Nanobody variants against ribonuclease P protein

The binder covers a surface of the ribonuclease P protein component made of strands, helices and loops, where aromatic and small nonpolar side chains lie among polar and positively charged ones. Every structure here is predicted, and every binding outcome is computed from those structures rather than measured.

Target sequence: MKKFNSIKKNSDFQKVYRTGRSFANKLLVMYVIKTEREDTRIGISVSKKVGNSVVRHHITRLVRESYRLNKDRVKTGLDIVVVARAAAKESDFKKIESAYLHLCGLHNILENRSENID

Starting nanobody: DVQLVESGGGLVQAGGSLRLSCAASGFTFSGMVMDWGRQAPGKGREWVSDIIPSGGFVYYASSVKGRFTISRDNAKNTLYLQMNNLKPEDTALYYCVKEDIGSTDGFQVWGQGTQVTVSS

In silico complex, binder last:
């Protein structure tokens, strides 16, 4: 089972915010930069505006799972930061995953898939 | 250090308007989601509105939607809240809020606040 690659240093988060492109939808904001690393990493932020610690942990898990299940579709060499907006607080996995993939599409960071045969 | 300094509060009659400003420094303002929050006397903190880095998408608490408008000027590192048709229940200390991303479990950085008092 592969390890979940996360952004850990505050300076790396700050670099993504300072230099990264951002897109948003109703539920999430996504920032992306290219790095010199070979792997892609994700940072997830869910502030107290979304809810109490139980709600925040739940939303964080839904975003993490969205990334994990779709990781093979996402280009390598990226630092990705996802920020939950207040509207995310009552979202289920389907809504969060859809919002996550929508932003991946806007950032043009999805790899070609087998369903795109030609 | 992160600094968030709110201004523009005051005493206003119901139905009136105020424009709040927040001067930001110590971080890359143009890359951050920014929020307004408020705290009415004897009550907990209430989220009011947020705005994405580009300014192109905003969201409001239902209690203020249609009356308040959030905006930002990234060249001036300034966040704004235009408050129209003010009601006595809008009386609160209003805070500029920066998301505290990446270092802690969703904590936010709040400014000192600016007092808004709406008289009937």
């Amino acid at each position: 089972m592969k390890k979940f690659n996360s952004i850990k240093k505050n300076s790396d988060f700050q670099k993504v915010y300072r230099t990264g492109r951002s897109f948003a939808n109703k539920l999430l904001v996504m920032y992306v930069i290219k790095t010199e690393r070979e792997d892609t990493r994700i940072g997830i932020s869910v502030s107290k505006k979304v809810g109490n610690s139980v709600v925040r942990h739940h939303i964080t898990r839904l975003v993490r799972e969205s990334y994990r299940l779709n990781k093979d579709r996402v280009k390598t060499g990226l630092d990705i930061v996802v920020v939950a907006r207040a509207a995310a607080k009552e979202s289920d996995f389907k809504k969060i995953e859809s919002a996550y993939l929508h932003l991946c599409g806007l950032h043009n960071i999805l790899e070609n898939r087998s369903e795109n045969i030609d | 250090d992160v600094q968030l300094v709110e201004s523009g509060g005051g005493l206003v009659q119901a139905g009136g308007s105020l424009r709040l400003s927040c001067a930001a420094s110590g971080f890359t303002f143009s890359g951050m989601v920014m929020d307004w929050g408020r705290q009415a006397p004897g009550k907990g903190r209430e989220w009011v509105s947020d705005i994405i880095p580009s300014g192109g998408f905003v969201y409001y608490a239902s209690s203020v939607k249609g009356r308040f408008t959030i905006s930002r000027d990234n060249a001036k590192n300034t966040l704004y809240l235009q408050m129209n048709n003010l009601k006595p229940e809008d009386t609160a200390l209003y805070y500029c809020v920066k998301e505290d991303i990446g270092s802690t479990d969703g904590f936010q950085v709040w400014g000192q606040g600016t007092q808004v008092t709406v008289s009937s």

Residues are numbered sequentially along each chain, not by an antibody scheme, and CDR1, CDR2 and CDR3 are the nanobody's binding loops. All substitutions are in the binder. Each variant is built on and compared with the baseline, the best design so far.

1. What do p.Asp35Tyr in CDR1 and p.Gln108Asp in CDR3 do together? Prediction: The variant comes out far behind. In the baseline, Asp35 forms a salt bridge with target Lys49, and Gln108 rests against target Ser47. Tyrosine cannot supply that charge pairing, but the variant has no reliable modelled placement, and this comparison cannot separate the two substitutions.

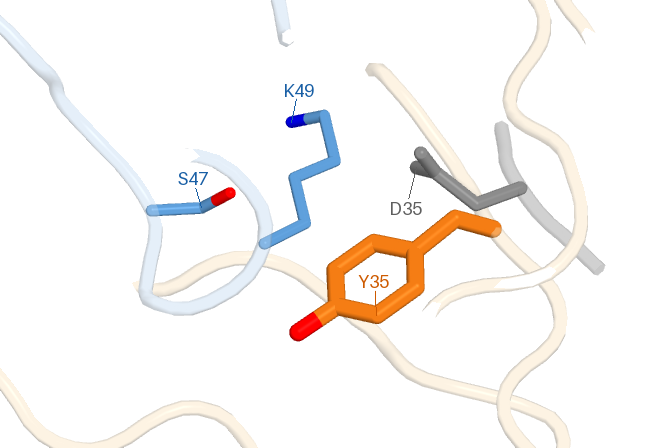
The p.Asp35Tyr site, with the old side chain in gray, the new one in orange, and target Ser47 and Lys49 in blue. The close-ups each come from a single predicted structure, whose polar contacts are dashed; the text counts only contacts that most of the models share.

2. What about p.Gln108Asp alone? Prediction: It is expected to be a weaker binder. Aspartate is shorter than glutamine and may fit target Ser47 less well, though its placement is uncertain. The milder setback suggests that p.Asp35Tyr adds a cost of its own in the pair.

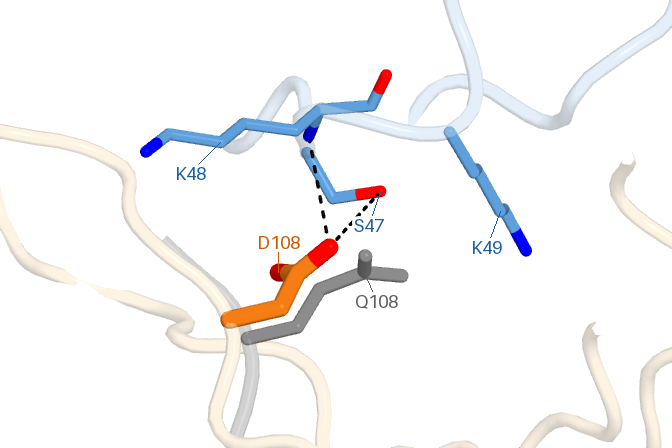
The p.Gln108Asp site with target Ser47, Lys48 and Lys49.

3. How does p.Ile52Leu in CDR2 fare? Prediction: Computed affinity decreases. Ile52 lies against target Ala24, whereas the leucine variant cannot be placed with confidence. The two side chains share size and nonpolar character, so their different branching may be responsible.

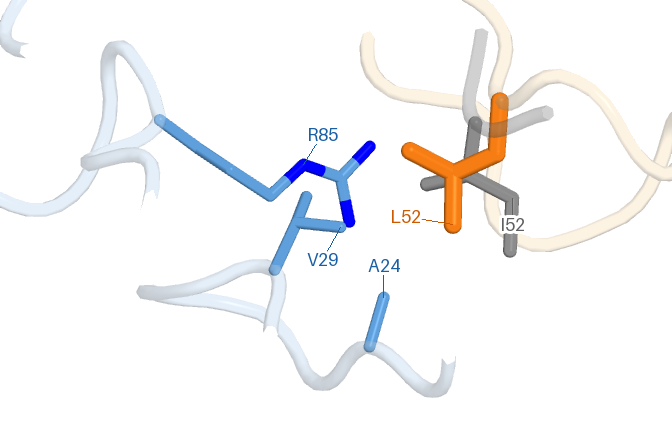
The p.Ile52Leu site with target Ala24, Val29 and Arg85.

4. How does p.Ile52Asp fare at the same position? Prediction: It comes out far ahead and becomes the baseline. Asp52 still touches target Ala24, and binder Ile101 gains contact with target Tyr31. These contacts hardly explain so large a change. An acid may suit the positive surroundings, including target Arg85, although no salt bridge appears.

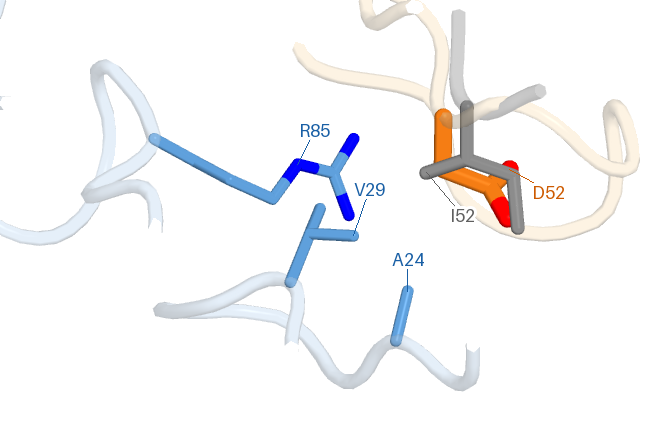
The p.Ile52Asp site with target Ala24, Val29 and Arg85.

5. What follows from p.Gly31Lys in CDR1? Prediction: The variant is expected to bind more tightly and is carried forward. Lys31 keeps glycine's backbone hydrogen bond to target Tyr31 and adds a bond to the backbone of target Gly20, plausibly the source of the gain. Binder Ser103 also meets target Phe13, while binder Thr28, Gly106 and Gln108 lose contacts with target Arg18, Lys48 and Ser47, respectively.

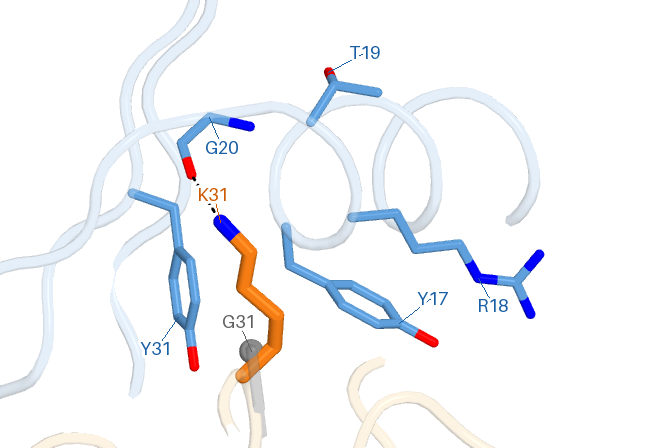
The p.Gly31Lys site with target Tyr17, Arg18, Gly20 and Tyr31.

6. What does p.Glu99Tyr in CDR3 do? Prediction: Modelled affinity decreases sharply. Glu99 makes a hydrogen bond to target Ser47 and a salt bridge with target Lys49, while tyrosine only leans on target Ser47 and Val83. New contacts from binder Val33 and Ile101 apparently cannot make up for those polar bonds.

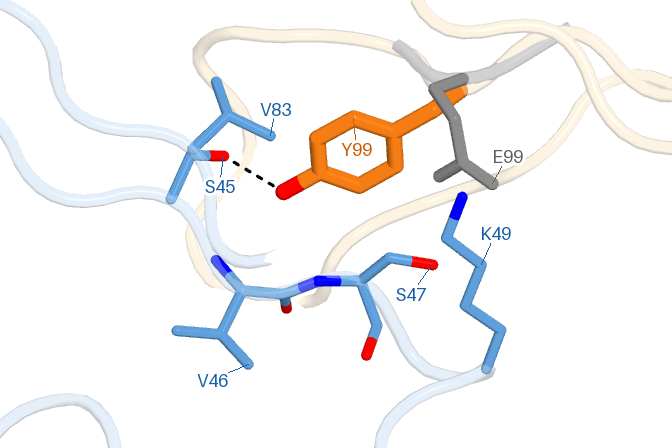
The p.Glu99Tyr site with target Ser47, Lys49 and Val83.

7. Where does p.Asp50Ser in CDR2 rank? Prediction: It comes out far behind the baseline. Asp50 forms salt bridges with target Lys49 and Arg85. No dependable arrangement emerges for the variant, but neutral serine cannot balance either charge, which is a likely cause.

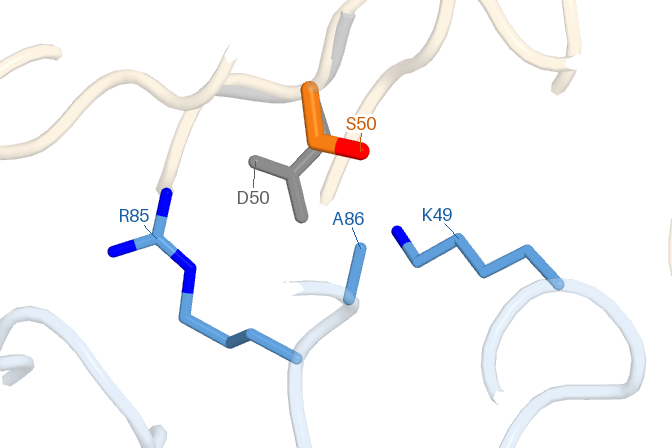
The p.Asp50Ser variant laid onto the baseline pose, with target Lys49, Arg85 and Ala86.

8. What happens with p.Gly102Ser in CDR3? Prediction: Expected binding is about the same, and the baseline keeps glycine. Either residue only grazes target Asn10 and Phe13. Binder Gln108 loses a hydrogen bond to target Ser47 with no evident net cost.

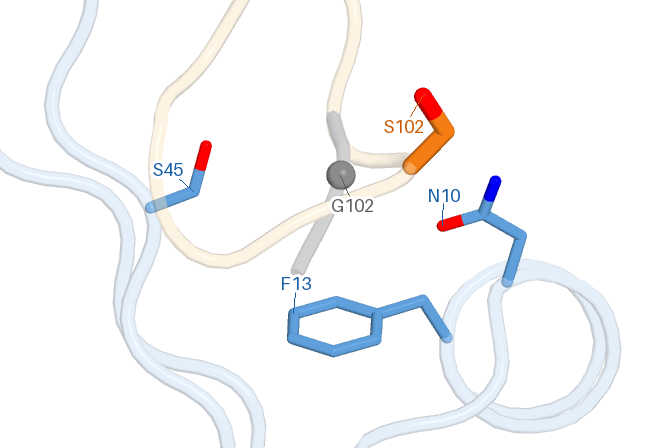
The p.Gly102Ser site with target Asn10, Phe13 and Ser45.

9. How does p.Asp35Trp in CDR1 compare? Prediction: It is expected to be a much weaker binder. Tryptophan still touches target Lys49, but aspartate's salt bridge is gone, and binder Glu99 no longer packs against that lysine. Bulk seems a poor replacement for charge here.

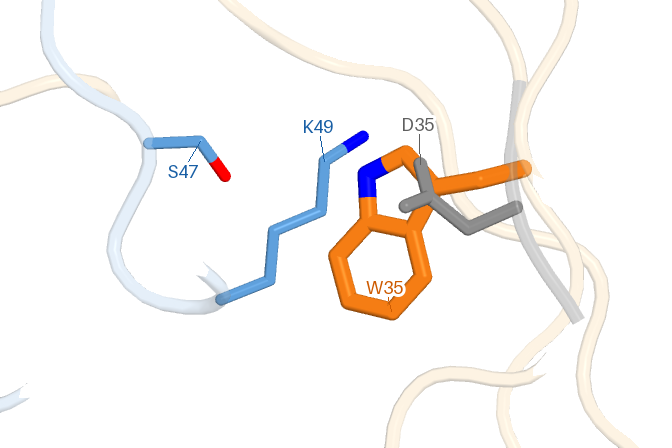
The p.Asp35Trp site with target Ser47 and Lys49.

10. What comes of pairing p.Ile101Leu and p.Thr104Trp in CDR3? Prediction: The pair comes out behind. Leu101 keeps isoleucine's contacts with target Tyr17, Tyr31 and Val83 and adds target Ser45. Thr104 has no stable partner, and Trp104 only brushes the target. Binder Asp100 gains a bond to target Gln14, while binder Ser103 leaves target Phe13. The contacts give no clear explanation, and neither substitution can be singled out.

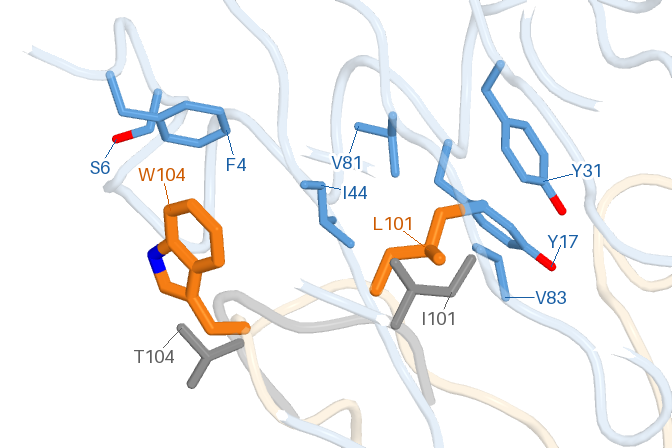
The p.Ile101Leu and p.Thr104Trp sites with target Tyr17, Tyr31, Ile44 and Val83.

11. What is the effect of p.Lys31Arg in CDR1? Prediction: It is expected to diminish binding greatly. Arginine retains lysine's hydrogen bonds, adds others to the backbone of target Tyr17 and Arg18, and lies against target Arg18 and Thr19. Binder Ile101 trades target Tyr31 for Phe13 and Gln14. These contacts do not account for the drop, a reminder that extra bonds need not mean a better design.

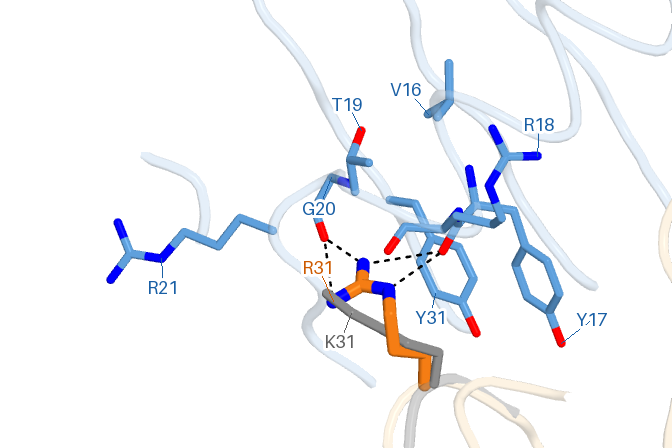
The p.Lys31Arg site with target Tyr17, Arg18, Thr19, Gly20 and Tyr31.

12. What about p.Gly102Arg in CDR3? Prediction: Computed affinity decreases steeply. Gly102 skims target Asn10, Phe13, Ile44 and Ser45, and the variant's placement is unresolved. Since serine is tolerated on this baseline, arginine's length or positive charge may be the difficulty.

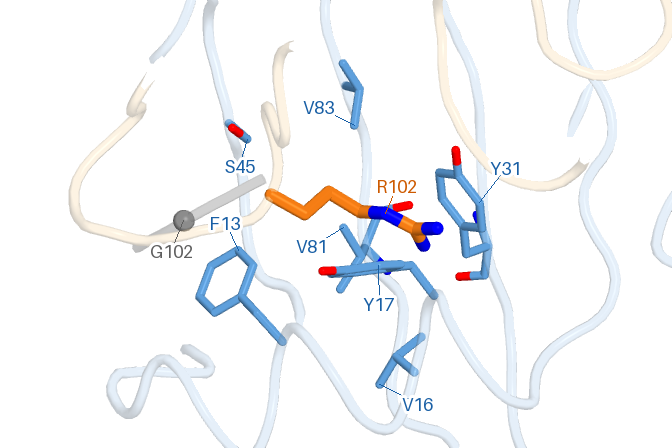
The p.Gly102Arg variant laid onto the baseline pose, with target Phe13, Tyr17, Tyr31 and Ser45.

13. How do p.Val33Glu in CDR1 and p.Phe57Trp in CDR2 fare together? Prediction: Computed affinity increases greatly, and both join the baseline. Val33 makes only glancing contact, whereas Glu33 forms salt bridges with target Lys49 and Arg85. Trp57 preserves phenylalanine's contacts with target Ala24, Asn25 and Arg85, reaches target Lys26, and donates a hydrogen bond to the backbone of target Ala24, which a phenyl ring cannot do. Binder Lys31 also gains contacts with target Tyr17 and Arg18. Both substitutions plausibly help, but their shares are unknown.

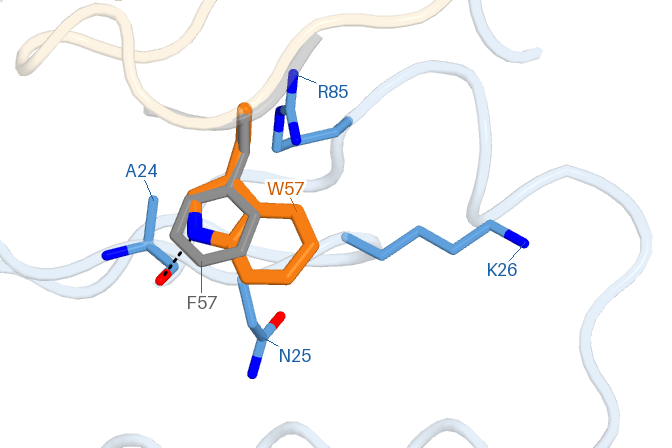
The p.Phe57Trp site with target Ala24, Asn25, Lys26 and Arg85.

14. What does p.Glu99Tyr in CDR3 do on this baseline? Prediction: Again it comes out far behind. Glu99 still bonds to target Ser47 and Lys49, and this time tyrosine yields no trustworthy placement. Binder Glu33 apparently cannot stand in for it, despite pairing with the same lysine.

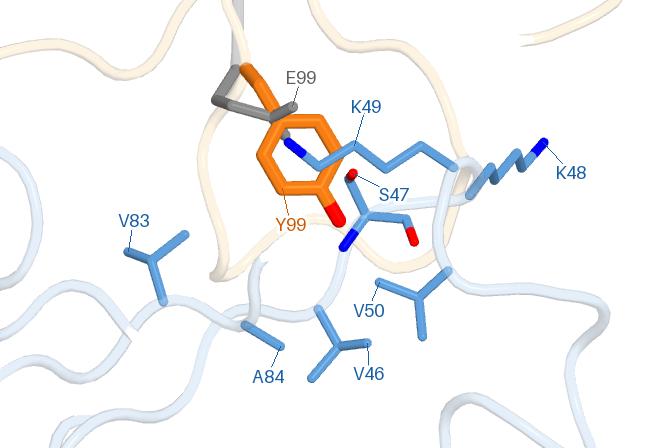
The p.Glu99Tyr variant laid onto the baseline pose, with target Ser47, Lys49 and Val83.

15. What follows from p.Gly106Tyr in CDR3? Prediction: The variant is expected to bind much more weakly. The backbone of Gly106 forms a hydrogen bond with that of target Lys48. A large ring may obstruct this close approach or alter the loop's bend, though the model is too uncertain to show either.

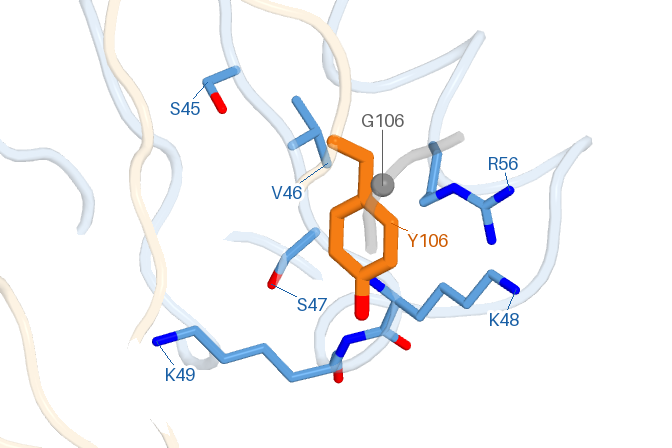
The p.Gly106Tyr variant laid onto the baseline pose, with target Ser47, Lys48 and Arg56.

16. Where does p.Gly102Ala in CDR3 rank? Prediction: It falls far behind. In this baseline, Gly102 makes a backbone hydrogen bond to target Ser45, while alanine's contacts cannot be assigned. The earlier baseline that tolerates serine lacks this bond, so the loop may now sit too snugly for even a methyl group.

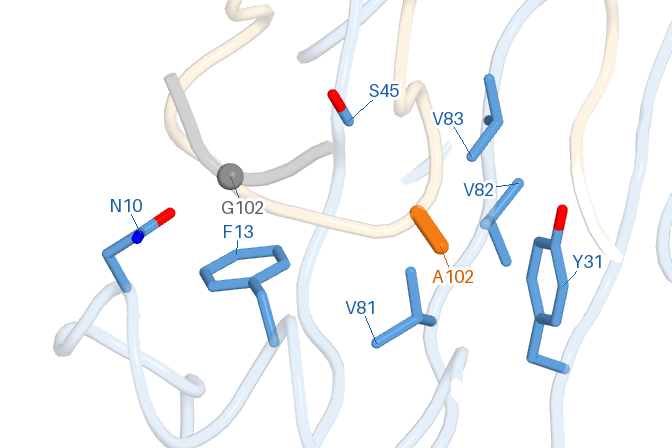
The p.Gly102Ala variant laid onto the baseline pose, with target Asn10, Phe13 and Ser45.

17. How does p.Pro53Asn in CDR2 compare? Prediction: Modelled affinity decreases markedly. Proline sits against target Val29, whereas asparagine makes a hydrogen bond to target Ser22. Binder Lys31 loses its bond to target Arg18, and binder Glu33 its packing against target Arg85. Proline's rigid, nonpolar ring may both suit the valine and steady the neighboring contacts.

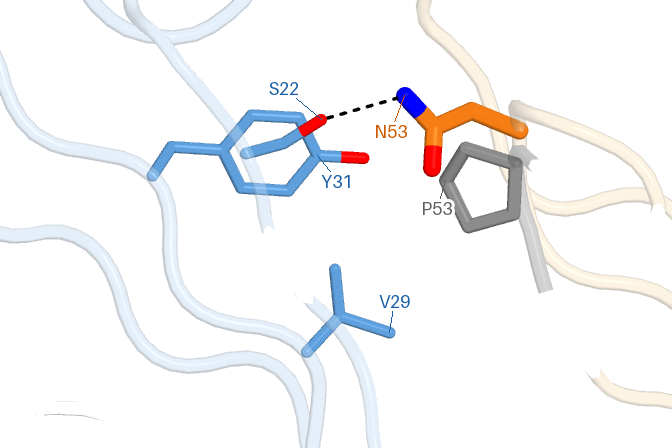
The p.Pro53Asn site with target Ser22, Val29 and Tyr31.

18. What happens with p.Trp57Ser in CDR2? Prediction: A far weaker binder is expected. Serine keeps the backbone hydrogen bond to target Arg85 and adds another to that residue, but gives up tryptophan's contacts with target Ala24, Asn25 and Lys26. Binder Tyr59 picks up target Lys26, yet binder Lys31, Glu33 and Ile101 lose contacts. The ring's broad coverage probably matters more than the added bond.

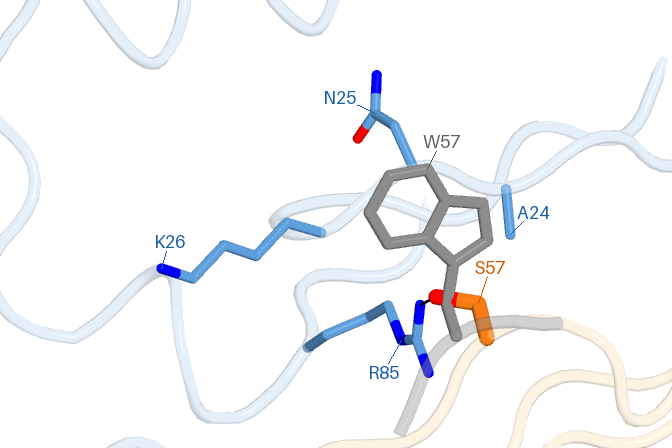
The p.Trp57Ser site with target Ala24, Asn25, Lys26 and Arg85.

19. What is the effect of p.Asp100Ser in CDR3? Prediction: It is expected to diminish binding severely. Asp100 has only faint contact with target Gln14 and Ser45, and the variant settles into no clear placement, so contacts leave the result unexplained. The acid might support the loop's shape or attract the positive target from a distance.

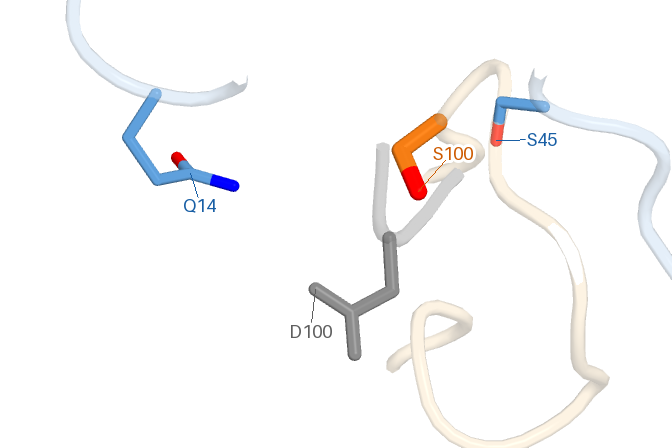
The p.Asp100Ser variant laid onto the baseline pose, with target Gln14 and Ser45.

The best design overall is variant 13, carrying p.Gly31Lys, p.Val33Glu, p.Ile52Asp and p.Phe57Trp. It comes out far ahead of the start in the prediction, with a confidently modelled interface.

Final nanobody: DVQLVESGGGLVQAGGSLRLSCAASGFTFSKMEMDWGRQAPGKGREWVSDIDPSGGWVYYASSVKGRFTISRDNAKNTLYLQMNNLKPEDTALYYCVKEDIGSTDGFQVWGQGTQVTVSS

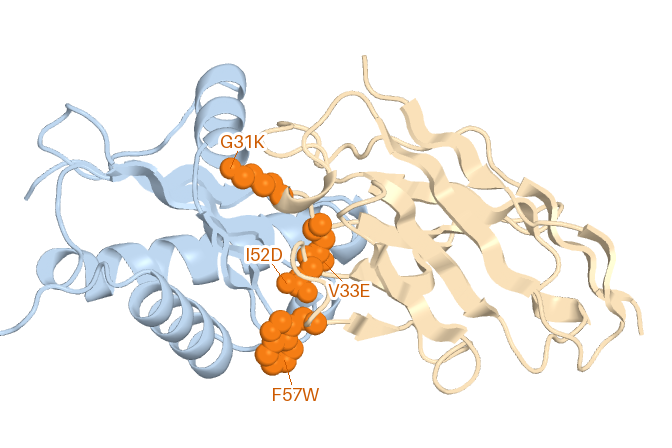
The whole final complex, with the target in pale blue, the binder in pale orange, and side chains that differ from the start as orange spheres.

Above all, the predictions favor a cluster of binder acids: Glu33, Asp35, Asp50 and Glu99 all pair with target Lys49, and Glu33 and Asp50 also reach target Arg85. Aspartate is preferred to isoleucine or leucine at binder position 52 as well, even without a salt bridge.

Around those charges, the predictions favor well-fitted packing. A broad aromatic at binder position 57 covers target Ala24 through Lys26, binder Pro53 meets target Val29, and nonpolar binder Ile101 lies against target Phe13, Tyr17, Tyr31 and Val83. Lysine at binder position 31 reaches the target's backbone and ranks above both glycine and arginine. Binder Met32, Trp47 and Tyr59 also make contact, but no variant tests them.

In the final binder's CDR3, the predictions favor keeping Asp100, along with Gly102 and Gly106, whose backbones bond to the target. They argue against adding side chains at those glycines, replacing the acids with neutral or aromatic residues, or trading the ring at position 53 or 57 for a small polar side chain.